# Nanobody variants against Cas2

The target is CRISPR-associated endoribonuclease Cas2: MYVILIYDMDSKRVGKMLKLCRQYLNWIQNSVFEGEISPSRLKKLSAKMKMIMNEDYDSIIIFKHRQKIEMNREVIGVERNPLDKFL

The starting nanobody, numbered sequentially along its chain: EVQLVESGGGLVKPGGSLRLSCAASGFTVSTYFMAWFRQAPGKEREFVSAIFRSGNIFYARSVKGRFTISRDNAKNSLYLQMNSLRAEDTAVYYCAASKPGKVVESLDDLAYWGQGTLVTVSS

All structures and binding changes described here are computed predictions, not experimental observations.

## S54T

Problem: In the binder's CDR2, S54 hydrogen-bonds to target D8 through both backbone and side chain. Would S54T likely compromise the binder's hold?

Solution: Unlikely; the predicted hold stays about the same. The pose shifts, and T54 loses the backbone bond but keeps the side-chain one, so its hydroxyl may suffice. The starting design stays.

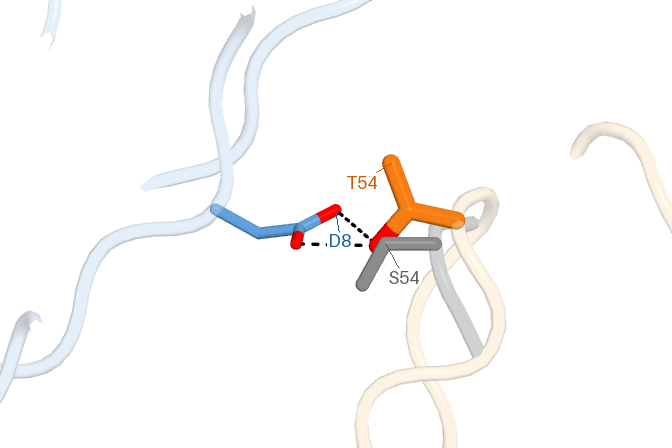
S54T beside target D8, with the old side chain gray, the new one orange and target residues blue. Dashes in these pictures mark polar contacts in a single prediction; the text goes by what most predictions agree on, which may be fewer bonds.

## F52Y/F58Y

Problem: In CDR2, F52 rests against target I6, D8, S59 and I61, and binder F58 against target I6, I76 and V78. Good or bad for binding: F52Y/F58Y?

Solution: Bad, by prediction, and the pair is dropped. The mutant cannot be placed reliably. An added hydroxyl may be costly to bury, but either mutation could be responsible.

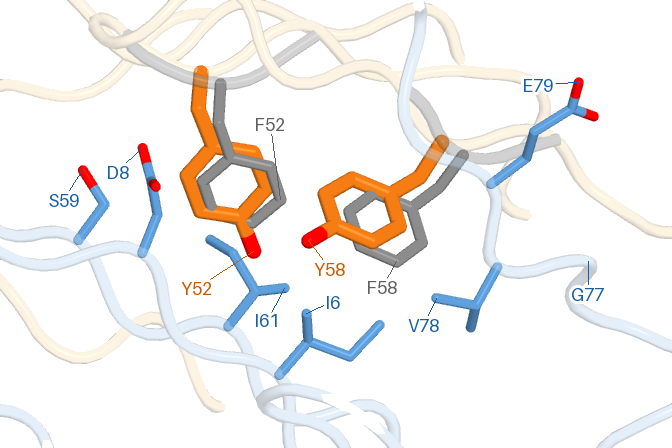
F52Y/F58Y with target I6, D8, S59, I61 and V78.

## F33T/I57T

Problem: F33 in CDR1 touches target I61, while binder I57 pairs its backbone with target E79. Does F33T/I57T bring stronger binding than the best design so far?

Solution: No; predicted binding roughly matches it, and neither mutation is kept. T33 hydrogen-bonds to target S59, while T57 makes no lasting contact. Gains and losses may cancel.

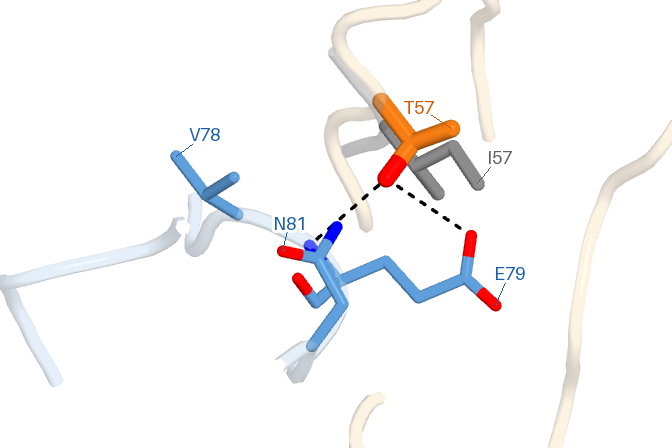
I57T near target V78, E79 and N81.

## Y59R/G101L

Problem: Binder Y59 pairs its backbone with target G77, and G101 in CDR3 does likewise with target E55 and D58. Does Y59R/G101L favor binding or disfavor it?

Solution: It disfavors binding in the prediction and is set aside. No dependable pose emerges to show which mutation does the harm.

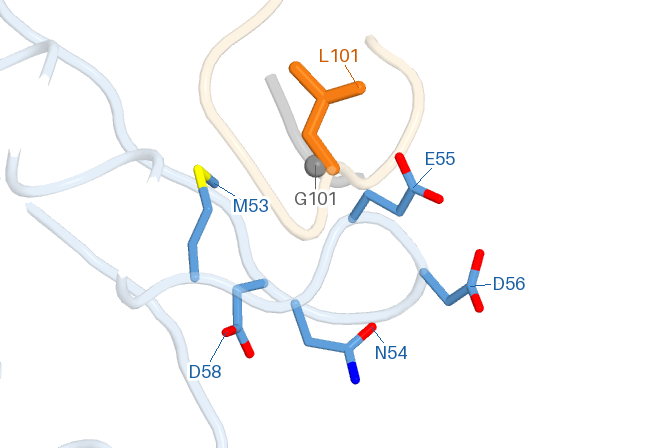
G101L laid onto the earlier design's pose, near target M53, E55 and D58.

## V103I

Problem: V103 in CDR3 sits against target K50, I60 and I62. Does the V103I mutant lose affinity?

Solution: No, it gains predicted affinity and becomes the best design so far. I103 keeps those contacts and reaches S46, M49 and M53 of the target. The extra carbon probably fills a largely nonpolar space between helix and strand.

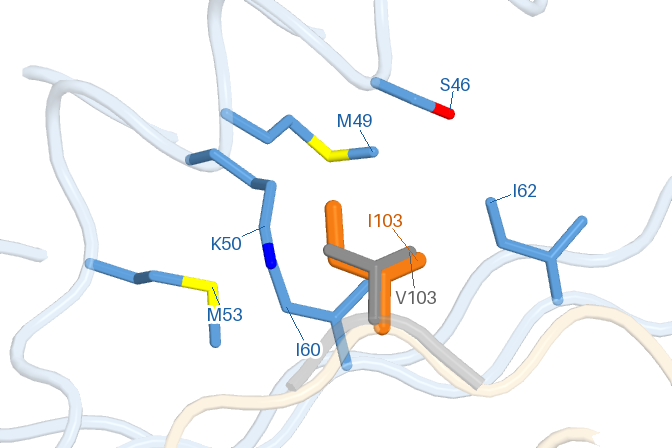
V103I among target S46, M49, K50, M53, I60 and I62.

## G101L

Problem: Binder G101 makes backbone hydrogen bonds with target E55 and D58. Would G101L alone likely compromise the hold?

Solution: Yes, the predicted hold weakens, so glycine stays. The mutant has no trustworthy pose. This spot may need a backbone shape, or a closeness to the target, that glycine allows best.

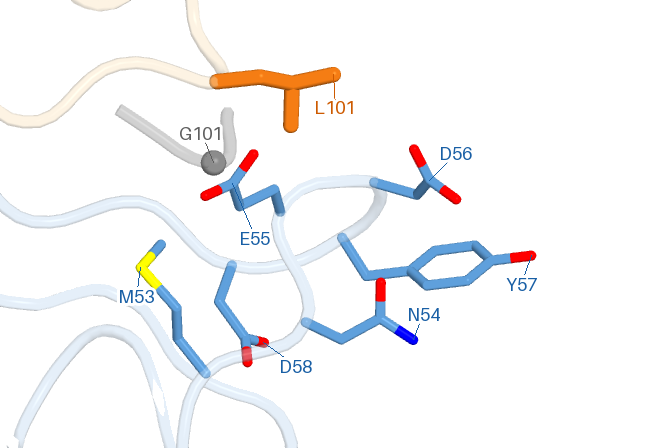
G101L beside the target loop from M53 to D58.

## F58Y

Problem: Binder F58 now contacts target I6 and I76. Good or bad for binding: F58Y?

Solution: Neither, as modelled, and it is not kept. Y58 retains target I6 and trades I76 for V32. This tolerance casts suspicion on F52Y in the earlier pair, although that mutation is not tested alone.

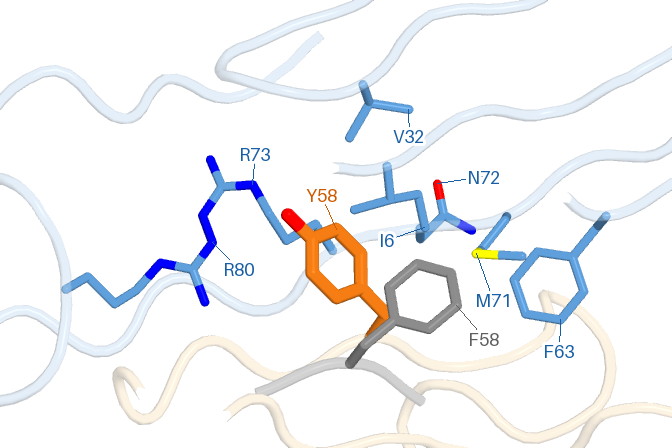
F58Y with target I6, V32 and F63.

## S54F/N56Y

Problem: Binder S54 hydrogen-bonds to target D8, which binder N56 only grazes. Does S54F/N56Y bring stronger binding than the best design so far?

Solution: No, predicted binding weakens, and both are discarded. Both rings lean on D8, and F54 also reaches target M9. Position 54 keeps only its backbone bond, and binder E105 loses its bond to target S46. Replacing a hydroxyl partner with bulky rings may suit the charged D8 poorly, but the two effects cannot be separated.

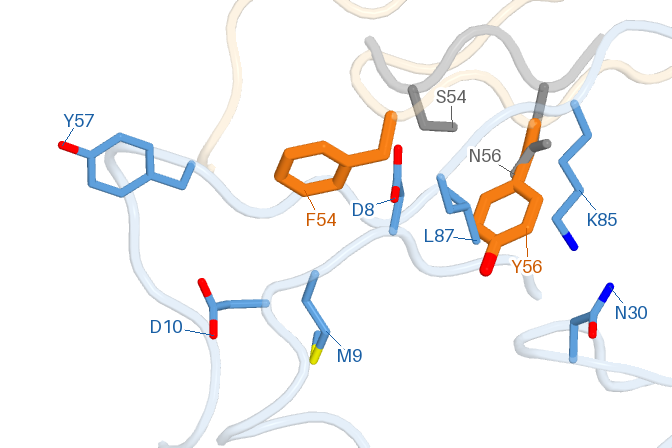
S54F/N56Y around target D8, M9 and D10.

## G101A

Problem: The backbone of binder G101 pairs with target E55 and D58. Does G101A favor binding or disfavor it?

Solution: It strongly disfavors predicted binding, and glycine remains. No reliable pose is found. Since even a methyl group is costly, the trouble is probably losing glycine, whatever the replacement's size.

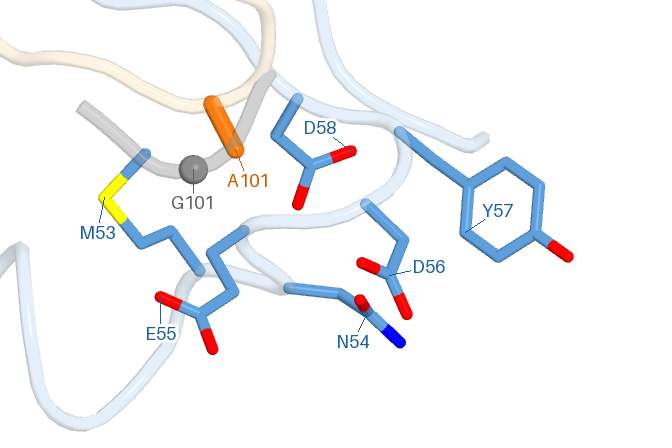
G101A near target E55, D56, Y57 and D58.

## I57D

Problem: Binder I57 now only brushes target G77, V78 and E79. Does the I57D mutant lose affinity?

Solution: No, computed affinity is about preserved, though the mutation is not adopted. D57 finds no stable partner, and binder F58 loses touch with target I76. The side chain at 57 seems to contribute little.

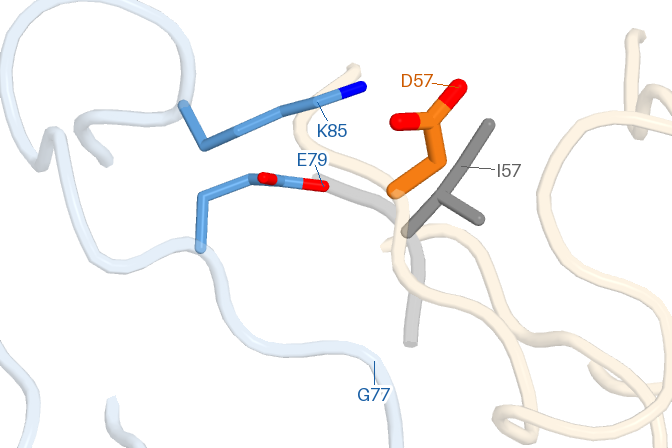
I57D with target G77, E79 and K85.

## F58M/I103W

Problem: Binder F58 touches target I6 and I76, while binder I103 nestles among target S46, M49, K50, M53, I60 and I62. Would F58M/I103W likely compromise the hold?

Solution: Yes, severely in the prediction, and the pair is rejected. There is no credible pose to inspect. Tryptophan may overfill the pocket around 103, but this mutant alone cannot assign blame.

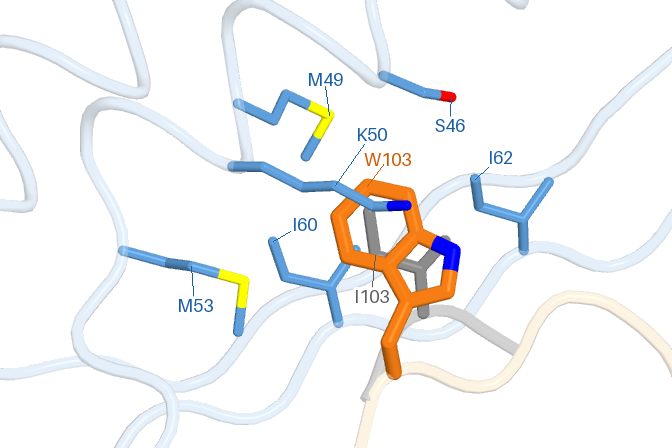
I103W among target S46, M49, K50, M53, I60 and I62.

## F58L/G101S

Problem: Binder F58 lies against target I6 and I76, and binder G101 bonds to the backbone of target E55 and D58. Good or bad for binding: F58L/G101S?

Solution: Bad, as computed, so neither is kept. The binder adopts a different pose in which both new residues merely skim the target. Losing glycine is a plausible cause, given the other mutants at 101.

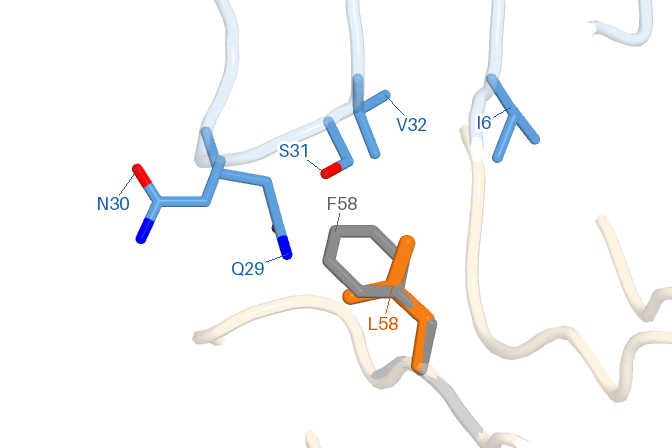
F58L near target I6 and Q29 to V32, with the old binder laid onto the new pose.

## F58M

Problem: The ring of binder F58 meets target I6 and I76. Does F58M alone bring stronger binding than the best design so far?

Solution: Yes, stronger binding is predicted, and F58M is carried forward. M58 contacts target I6, F63 and V78. Binder N56 also reaches V78, and binder G101 gains a backbone bond to target K50. A flexible chain may fit this hydrophobic sheet better than a ring. The result also points to I103W as the liability in F58M/I103W.

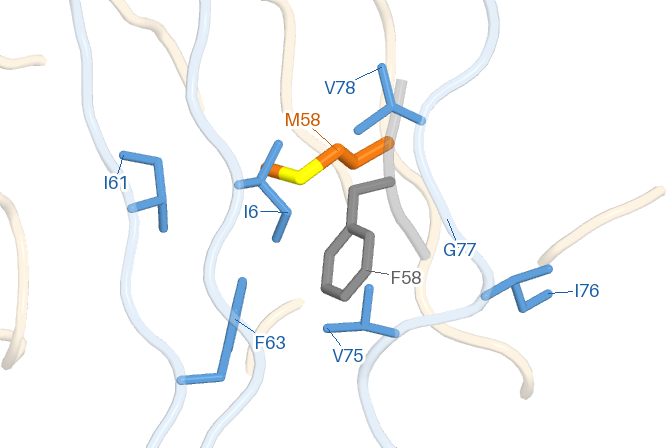
F58M with target I6, F63, I76 and V78.

## K102T

Problem: K102 in CDR3 makes only glancing contact with target K50, M53 and D58 to I60. Does K102T favor binding or disfavor it?

Solution: Neither, the prediction suggests, and lysine stays. T102 is just as loosely engaged, so the positive charge appears dispensable.

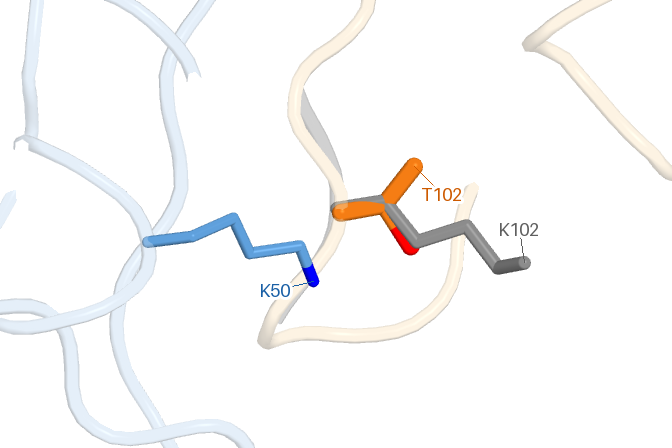
K102T near target K50.

## M58L

Problem: Binder M58 rests on target I6, F63 and V78. Does the M58L mutant lose affinity?

Solution: No, predicted affinity is about preserved, and the best design so far is unchanged. L58 touches target I6 and I76, while binder I57 gains contact with target E79. Leucine seems a comparable nonpolar filler.

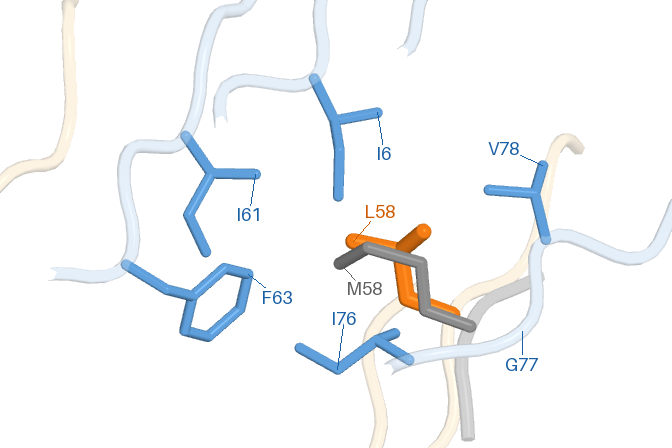
M58L with target I6, F63, I76 and V78.

## S54N

Problem: Binder S54 holds target D8 through backbone and hydroxyl. Would S54N likely compromise the binder's grip?

Solution: Yes, the predicted loss is large, and serine is retained. N54 still bonds to D8 through its side chain, but the backbone bond disappears, as does that from binder G101 to target K50. Threonine loses the same D8 bond harmlessly, so contacts do not fully explain this; a compact hydroxyl may simply fit better.

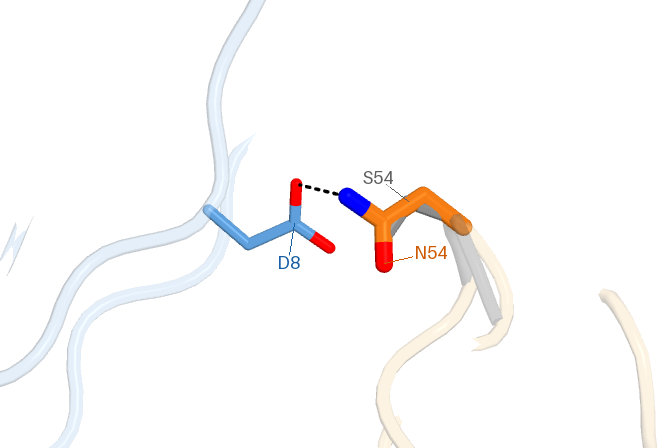
S54N beside target D8.

## F33L/M58L

Problem: Binder F33 touches target I61, and binder M58 touches target I6, F63 and V78. Good or bad for binding: F33L/M58L?

Solution: Good, by prediction, and both are carried forward. The leucines keep the same partners. Binder Y59 and R61 regain backbone bonds with target G77 and V75, respectively, and R61 also leans on V75, while binder N56 leaves V78. As M58L alone is neutral, F33L probably helps, by itself or with L58, perhaps by letting the binder settle against the target strand.

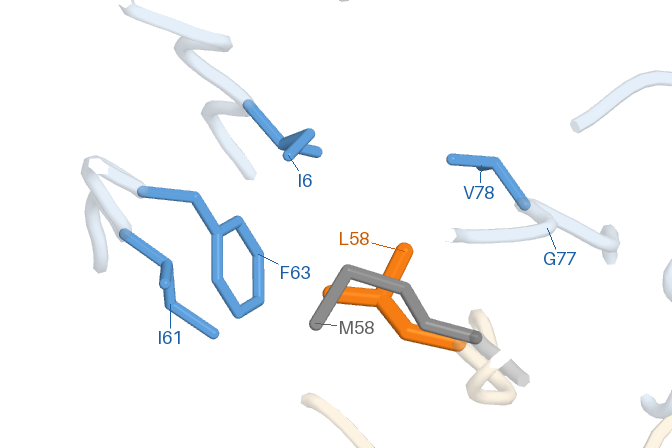
M58L with target I6, I61, F63, G77 and V78.

## I103L

Problem: Binder I103 contacts target S46, M49, K50, M53, I60 and I62. Does I103L bring stronger binding than the best design so far?

Solution: No, modelled binding weakens sharply, so isoleucine stays. L103 misses M49 and M53, and binder R61 and E105 lose their packing against target V75 and I62, respectively. These side chains are isomers, so the pocket probably selects for where the chain branches.

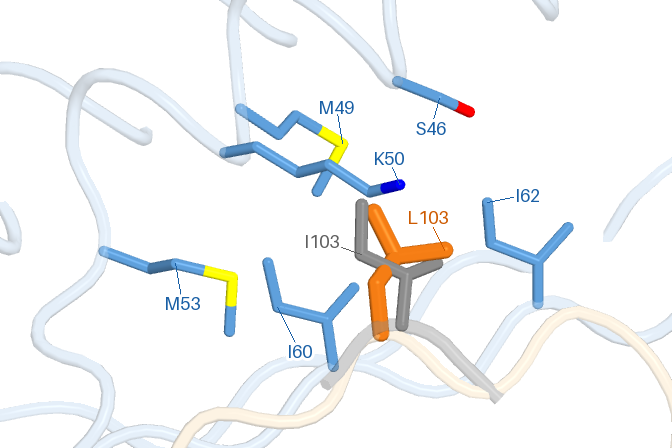
I103L among target S46, M49, K50, M53, I60 and I62.

## K102R

Problem: Binder K102 now pairs its backbone with target I60. Does K102R favor binding or disfavor it?

Solution: Neither, as predicted, and it is not kept. R102 makes the same backbone bond, which presumably depends little on the side chain.

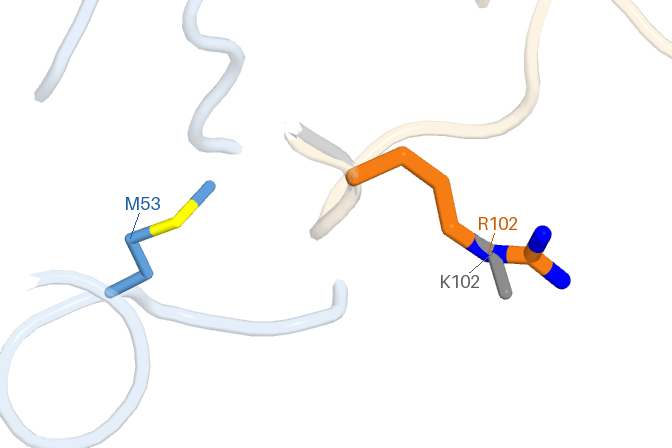
K102R near target M53.

## What Cas2 wants from a binder

The best design overall carries F33L/F58L/V103I: EVQLVESGGGLVKPGGSLRLSCAASGFTVSTYLMAWFRQAPGKEREFVSAIFRSGNILYARSVKGRFTISRDNAKNSLYLQMNSLRAEDTAVYYCAASKPGKIVESLDDLAYWGQGTLVTVSS

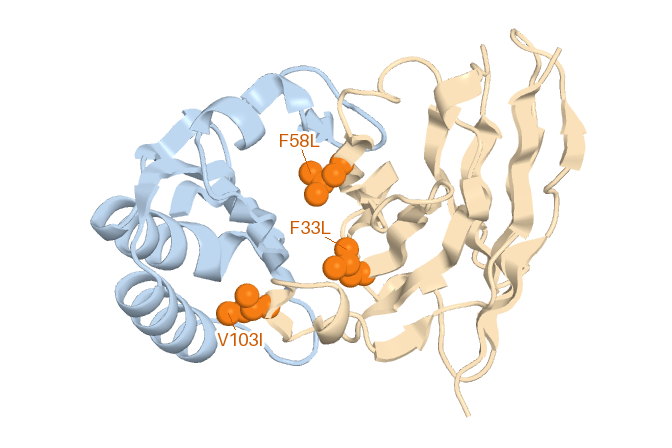
The final complex, with the target pale blue, the binder pale orange and side chains that differ from the start as orange spheres.

This design is predicted to bind far better than the start, with moderate confidence in its modelled interface. Backbone pairing frames that interface: binder G101, K102 and V104 bond to target D58, I60 and I62, while binder I57, Y59 and R61 bond to target E79, G77 and V75. Salt bridges join binder E105 to target K64, and binder K64 to target D84.

On the binder, the predictions favor glycine at 101, isoleucine at 103 to reach target M49 and M53, and serine or threonine at 54 to meet target D8. Over the target's hydrophobic sheet, they favor leucine or methionine at binder position 58, leucine at 33 alongside L58, and keeping F52. Binder positions 57 and 102 tolerate the changes tried, including changes of charge.

The predictions argue against replacing G101, against leucine or tryptophan at 103 and against asparagine at 54. They also disfavor paired aromatic rings at 54 and 56 and, less certainly, tyrosine at 52.